A lone tryptophan sits at one end of a largely hydrophobic site on the target, a helix-turn-helix domain-containing protein from an uncultured Acetatifactor species. The starting design, a 72-residue minibinder, laid two helices across this site. All structures and binding outcomes described here were computed, and none was measured.

Target sequence: LLDSIYNENSEQYLVFRTGQDPGIRGQVLDMFQEMFATDAYTDRIVTGMLMTLLTKLSRNWQAAVESAPVRNVDHEILIYLQENYSTITLEELARHLHYTVPYCSRYVKKLFGCTFSQLLNQIRFQKAHLFLKNSSLTVNQISKMLGYENPENFMRAFKKIHKMTPSQYRALYHGKAGGDRPS

Starting binder: GKEEEAKILIKIARELGPYMPEEFLPYLEDLLEGVEDDEEKEELEEEAWKPFDRLEELFAKVVNELLEEIKQ

Folding the sequences together gives this model.
Amino acid sequence: LLDSIYNENSEQYLVFRTGQDPGIRGQVLDMFQEMFATDAYTDRIVTGMLMTLLTKLSRNWQAAVESAPVRNVDHEILIYLQENYSTITLEELARHLHYTVPYCSRYVKKLFGCTFSQLLNQIRFQKAHLFLKNSSLTVNQISKMLGYENPENFMRAFKKIHKMTPSQYRALYHGKAGGDRPS
Amino acid sequence: GKEEEAKILIKIARELGPYMPEEFLPYLEDLLEGVEDDEEKEELEEEAWKPFDRLEELFAKVVNELLEEIKQ
Repeated sequence: LLDSIYNENSEQYLVFRTGQDPGIRGQVLDMFQEMFATDAYTDRIVTGMLMTLLTKLSRNWQAAVESAPVRNVDHEILIYLQENYSTITLEELARHLHYTVPYCSRYVKKLFGCTFSQLLNQIRFQKAHLFLKNSSLTVNQISKMLGYENPENFMRAFKKIHKMTPSQYRALYHGKAGGDRPS
Repeated sequence: GKEEEAKILIKIARELGPYMPEEFLPYLEDLLEGVEDDEEKEELEEEAWKPFDRLEELFAKVVNELLEEIKQ
């Protein structure tokens, strides 16, 4: 999909290395002006502009390009969030991807079917499960490690997803063996 | 051949796709700057992106049409 090529670093320079850059920018800006005119002729005019642009680029292609690997931006977003879930903001993700904040917000929602905040909460809950299951950390400590400023926000969000509090979840998971230690 | 011509077109389309929205972003930021209410800002932003959603649709149609012409 075209979405997989929004990574700025590797493959875009190949088209513009053919010396076609000044005309391309102007043609793209002309299409934007037409798209905002929004009259009965807009789609036809823009379609013609796109056909002309793509045909000219194809005709002038110098074939210096080998098929470079397409980076999986979607996978890299998940890895970046997994490594930075406690501190990351949408602004920081956008900066990492070289997107504006509005575009990044739309990209995440289009790709994952949920907002950035919802996605981040899902990752944090995955980590919370591991902490609740495998440690004696208090709910307050877990909330801080996950990056919530307010433990009540964590508890409310956790209860919404799991239909019980983090403390209830831990007790249910640990209570049978008598190994619980209240903290 | 025709197979190589199609690969070139696909490569060009993949490199153009992300380039086009980058030129629009300053305009979008200017449009939203005068809006103070967060809910109104989100609604206006969503409307402003509709032309790009349409542009992406047209782009995909044109790429597919050109690929079909190459096959002939």

Each design was made by editing the parent, meaning the best binder so far, and was then compared with it.

## Design 1: E15R and E23S

Modelling placed E15R with E23S far below the parent. Binder Glu15 had hydrogen-bonded to the backbone of target Val15, and binder Glu23 had formed a salt bridge with target Arg25. Arginine cannot replace glutamate as a hydrogen-bond acceptor, and serine carries no charge, so either edit might explain why no reliable complex emerged.

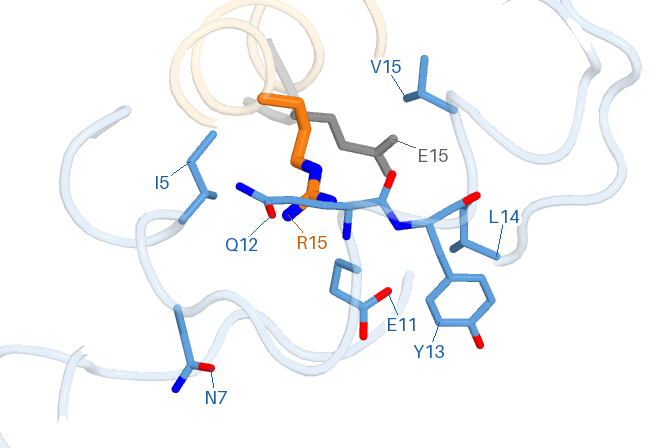
E15R laid onto the parent's pose, with the old side chain gray, the new one orange and target residues, including Glu11, Leu14 and Val15, blue. Only one of the repeated predictions is pictured each time, with dashes for its possible hydrogen bonds; the discussion ignores those that don't recur across predictions.

## Design 2: E15G and E56R

Carrying E15G and E56R, the binder was predicted to bind far worse than the parent, and its placement became uncertain. Glycine removed the hydrogen-bonding side chain and tends to loosen helices. Arginine reversed the charge of binder Glu56, which had paired with target Lys110.

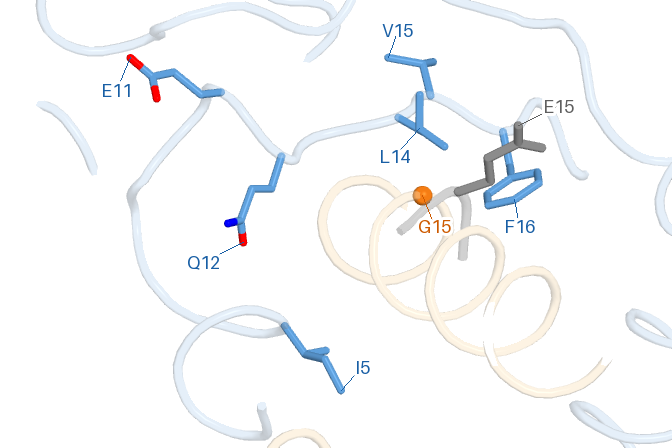
E15G beside target Glu11, Leu14 and Val15.

## Design 3: E45L and E56A

In the model, E45L with E56A appeared to compromise binding. Binder Leu45 still touched target Pro102, but Ala56 traded the salt bridge with target Lys110 for contact with Tyr6. The pose shifted, and binder Lys11 lost its bridge to target Glu11. These losses may have outweighed a new contact between binder Glu65 and target Met51.

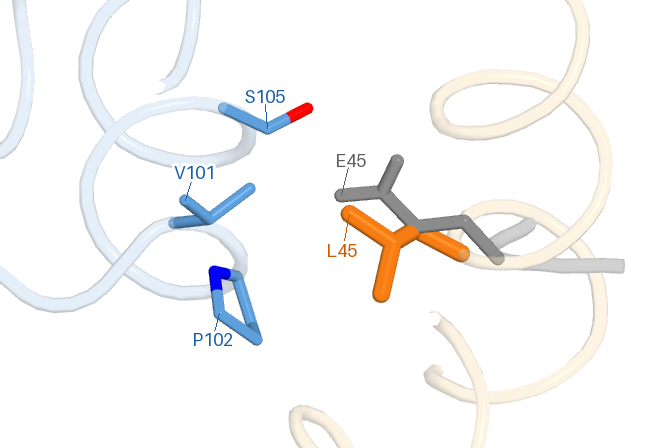
E45L near target Val101, Pro102 and Ser105, with the parent laid onto the new pose.

## Design 4: Y19F and F24M

The computed binding outlook for Y19F with F24M was likely negative. Binder Tyr19 had lain against target Phe16, Ile24 and Val28; in a shifted pose, phenylalanine kept only Val28. Binder Phe24 had met target Phe32 and Phe36, whereas methionine merely grazed Phe36. Reduced packing, including the loss of ring against ring, was a plausible cause.

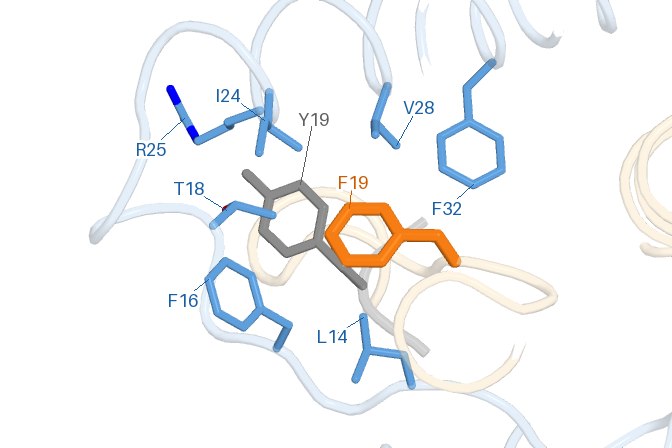
Y19F beside target Phe16, Ile24 and Val28.

## Design 5: F24D and L25F

F24D with L25F was predicted to be a strongly affinity-reducing change, and gave no dependable pose. Binder Leu25 had only brushed target Thr100, while binder Phe24 had rested on target Phe32 and Phe36. A charged aspartate is costly to bury against such rings, making it the likelier culprit, although neither edit was tried alone.

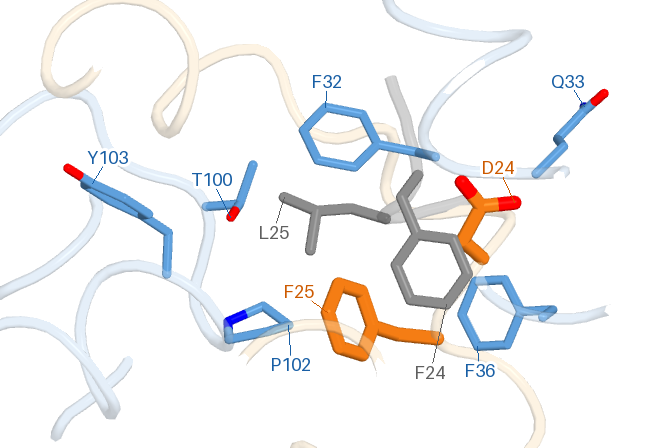
F24D and L25F with target Phe32, Phe36 and Thr100.

## Design 6: E15L and L55Q

All told, the variant with E15L and L55Q was expected to bind far more weakly. The model could not settle on a complex. Leucine could not supply binder Glu15's hydrogen bond, and glutamine put a polar amide where binder Leu55 had nestled among the nonpolar target residues Phe32, Met35 and Leu50.

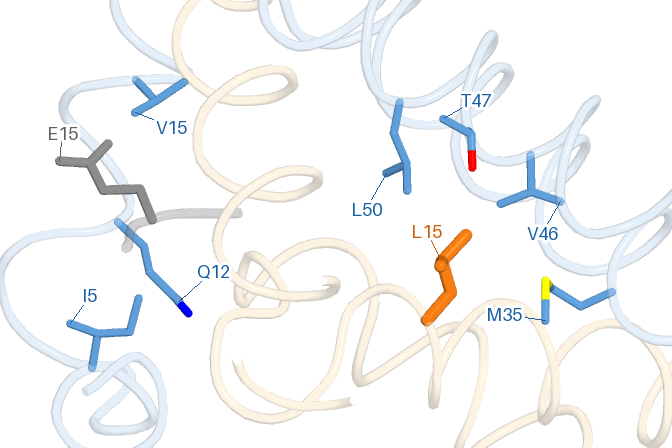
E15L laid onto the parent's pose, with target Ile5, Gln12 and Val15.

## Design 7: K7R and R14K

The prediction for K7R with R14K placed it above the parent. Binder position 7 had no lasting target contact before or after, and Lys14 gave up the contact that arginine had made with target Ile5. Both edits conserved positive charge, and the contacts did not explain the gain. This design became the parent.

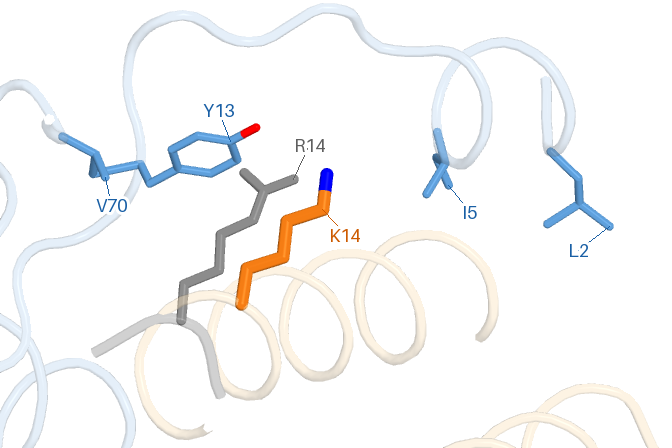
R14K near target Leu2, Ile5 and Tyr13.

## Design 8: I8V and L9Y

With I8V and L9Y, the binder was modelled as binding far worse than its new parent. Binder Val8 stayed on target Trp61, and Tyr9 reached target Ser58 as well as Leu54. The pose shifted, however: binder Glu4 gained contact with Trp61, but binder Ile12, Glu15 and Tyr19 lost target Ser58, Leu14 and Phe16, respectively. The bulky tyrosine may have displaced the first helix.

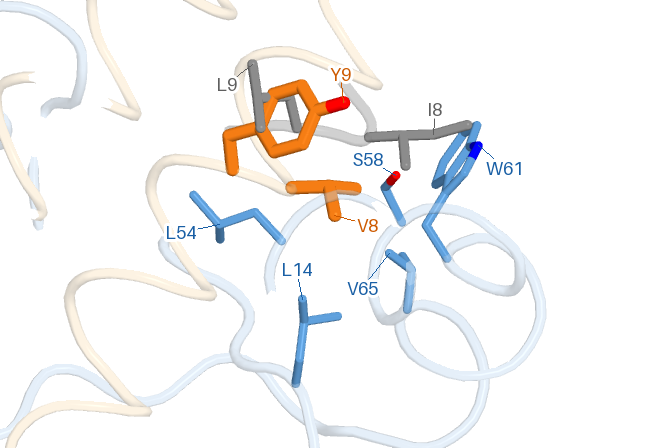
I8V and L9Y beside target Leu54, Ser58 and Trp61.

## Design 9: L16R and A48I

Computationally, L16R with A48I appeared to compromise binding severely, leaving no trustworthy pose. Binder Leu16 had sat against target Leu53 and Leu54, an oily surface poorly suited to arginine's charge. Binder Ala48 had skimmed target Phe36, where isoleucine's extra bulk may also have mattered.

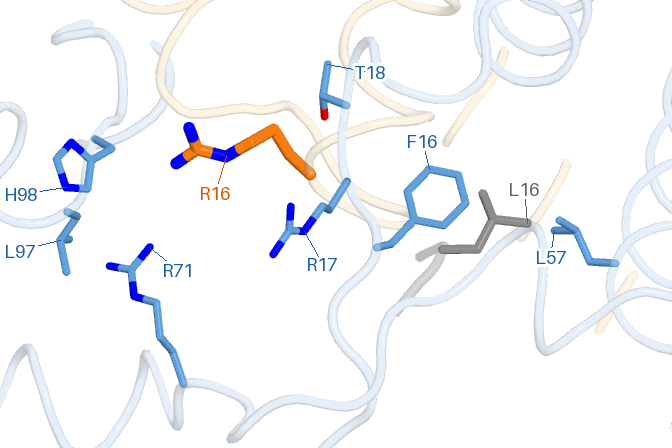
L16R laid onto the parent's pose, near target Phe16, Arg17 and Leu57.

## Design 10: E15G and L58M

For E15G with L58M, the predicted binding outlook was strongly negative, and no clear pose formed. In this parent, binder Glu15 had contacted target Tyr13, Leu14 and Phe16, while binder Leu58 had met target Asp43 and Val46. Methionine is a fairly conservative replacement, so suspicion fell again on losing Glu15.

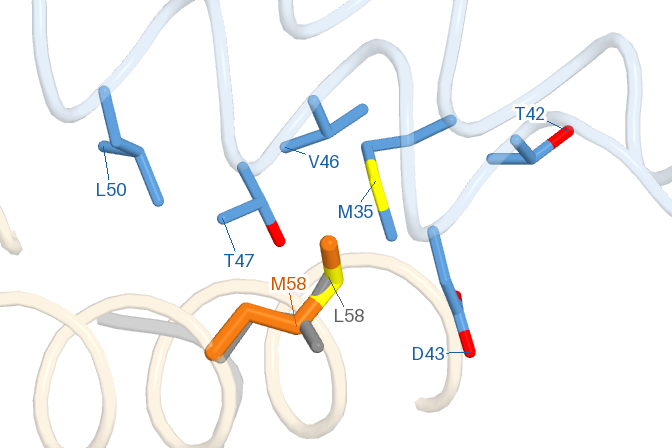
L58M beside target Asp43, Val46 and Thr47.

## Design 11: L9H and I10R

In the modelled complex, L9H with I10R was a sharply affinity-reducing change. The binder could no longer be placed reliably. Its Ile10 had made no consistent target contact, but its Leu9 had leaned on target Leu54, a nonpolar partner that probably suited polar histidine less well.

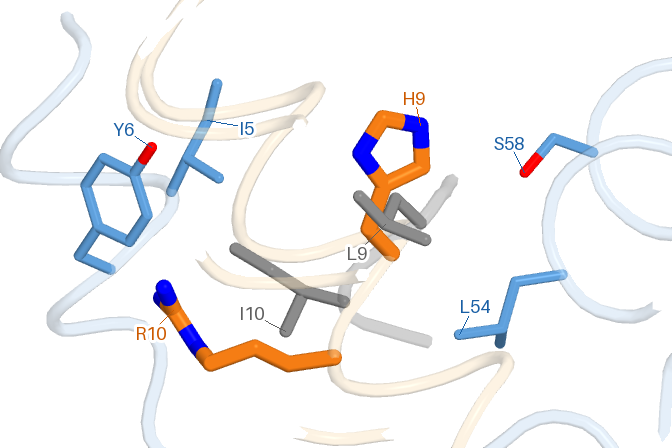
L9H and I10R laid onto the parent's pose, with target Ile5, Tyr6, Leu54 and Ser58.

## Design 12: F59K and V62A

Overall, the variant with F59K and V62A was predicted to bind much more weakly, with no convincing pose. Binder Phe59 had covered target Leu50 and Leu54, and binder Val62 had covered target Thr47, Leu50 and Met51. Adding a charge and shortening a neighbor presumably undid this hydrophobic packing.

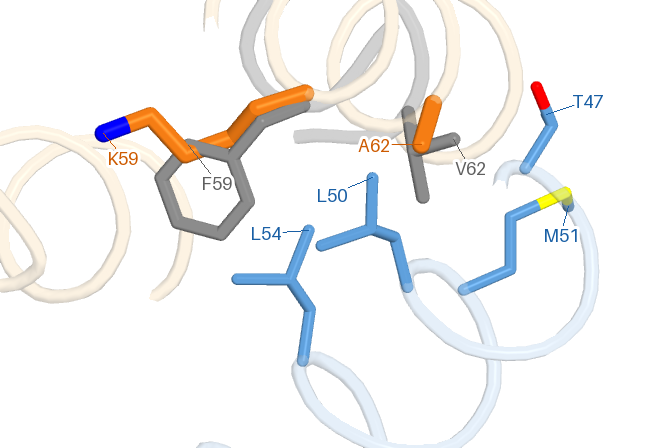
F59K and V62A with target Thr47, Leu50, Met51 and Leu54.

## Design 13: A48G and P51K

Modelling put A48G with P51K above the parent. Binder Gly48, like alanine, hardly reached target Phe36. Binder Lys51 kept proline's contacts with target Met35 and Phe36 and added a hydrogen bond to Thr38. As the pose shifted, binder Ile8, Leu25 and Tyr27 gained target Gln62, Tyr169 and Phe32, respectively.

The new bond may have helped, as may removing a proline, which interrupts a helix's backbone hydrogen bonds. Neither edit was isolated, and both were carried into the new parent.

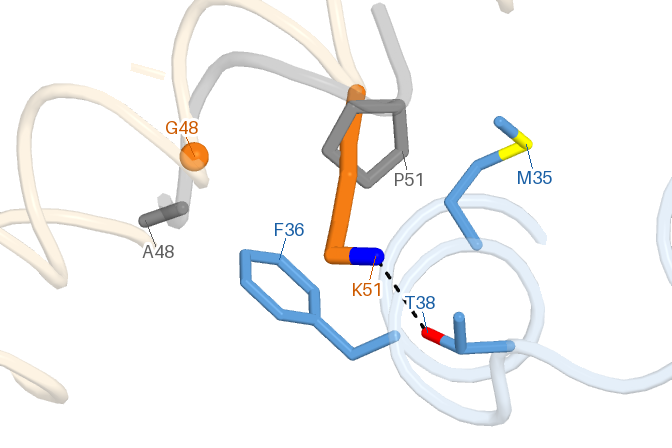
A48G and P51K near target Met35, Phe36 and Thr38, with the earlier binder laid onto the new pose.

## Design 14: K11E and I12V

Carrying K11E and I12V, the binder was expected to bind like the parent, which was retained. Binder position 11 lost its salt bridge to target Glu11 but stayed on Trp61. Binder Val12 kept target Leu57 and exchanged Val15 and Ser58 for Trp61. In the shifted pose, binder Leu16 gained target Leu54 while binder Ile8 lost target Gln62, so repacking may have offset the losses.

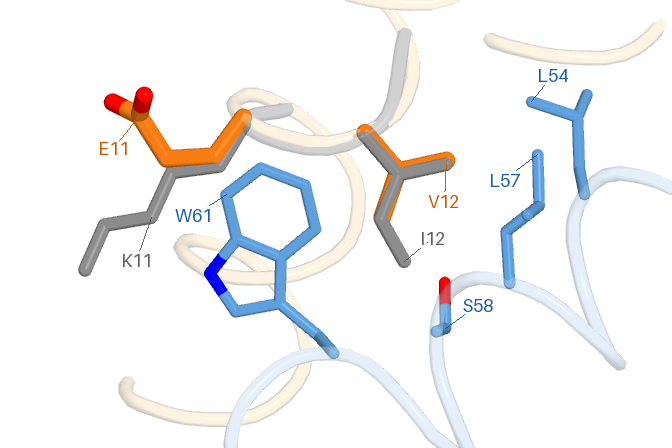
K11E and I12V near target Leu57, Ser58 and Trp61, with the parent laid onto the new pose.

## Design 15: K51V and L55D

By prediction, K51V with L55D appeared to damage binding badly, and no credible complex remained. Valine could not make binder Lys51's hydrogen bond to target Thr38. Aspartate brought charge where binder Leu55 had touched target Phe32 and Met35, suggesting, as glutamine had, a need for a nonpolar side chain.

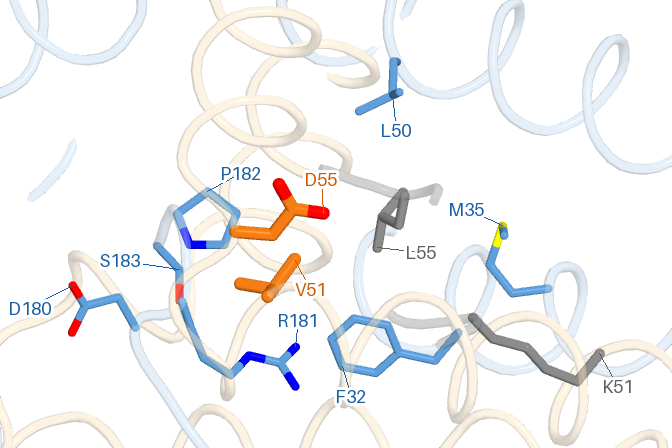
K51V and L55D laid onto the parent's pose, with target Phe32, Met35 and Leu50.

## Design 16: E4K and E56K

The modelled binding outlook for E4K with E56K was likely neutral, and neither edit was kept. Binder position 4 grazed target Val65 with either charge. Binder Glu56, no longer paired with target Lys110 in this parent, had only a faint contact with target Leu2 to lose. Such marginal roles probably made both reversals tolerable.

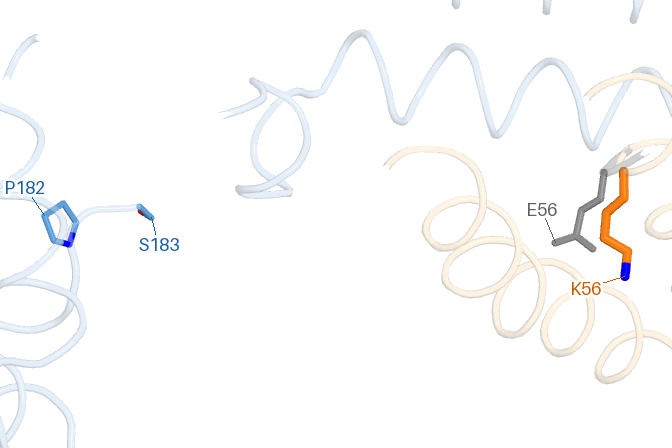
E56K near target Pro182 and Ser183.

## Design 17: E22A and F52Y

E22A with F52Y was computed to be an affinity-neutral change, so the parent stood. Binder Tyr52 preserved the ring contact with target Phe32. Binder position 22 lost target His162 and, as the pose moved, binder Leu25 lost target Tyr169, suggesting that those contacts contributed little.

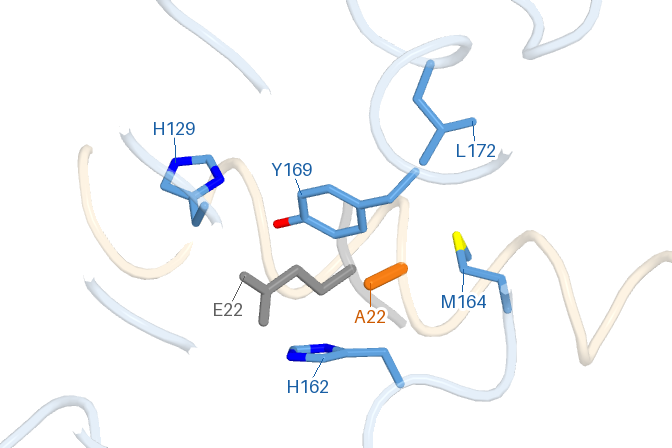
E22A near target His162, Met164 and Tyr169.

## The resulting binder

The best binder overall was design 13, which combined K7R, R14K, A48G and P51K. It was predicted to bind far better than the starting design, with a confidently modelled interface.

Final binder: GKEEEARILIKIAKELGPYMPEEFLPYLEDLLEGVEDDEEKEELEEEGWKKFDRLEELFAKVVNELLEEIKQ

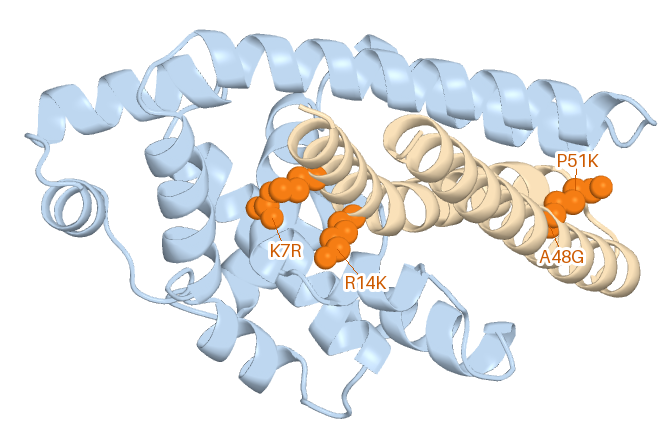
The whole final complex, with the target pale blue, the binder pale orange and side chains that differ from the start as orange spheres.

The predictions favored a hydrophobic face spanning both binder helices. On the first, Ile8, Leu9, Ile12 and Leu16 supplied aliphatic side chains for the target stretch from Leu53 to Trp61, while binder Tyr19 and Phe24 offered rings to target Val28, Phe32 and Phe36. On the second, nonpolar Leu55, Phe59 and Val62 covered target Phe32, Met35, Leu50 and Leu54.

The favored polar features were binder Glu15 at the target backbone and Lys51, introduced with Gly48, at target Thr38. The best binder also retained salt bridges from its Glu23 and Arg54 to target Arg25 and Asp43. Binder positions 4, 11, 22 and 56 tolerated charge changes in the last parent.

Because edits came in pairs, these assignments remained inferences. Within that limit, the predictions argued against replacing binder Glu15, giving up the ring at position 24, enlarging position 9, or putting polar or charged side chains at positions 9, 16, 24, 55 and 59.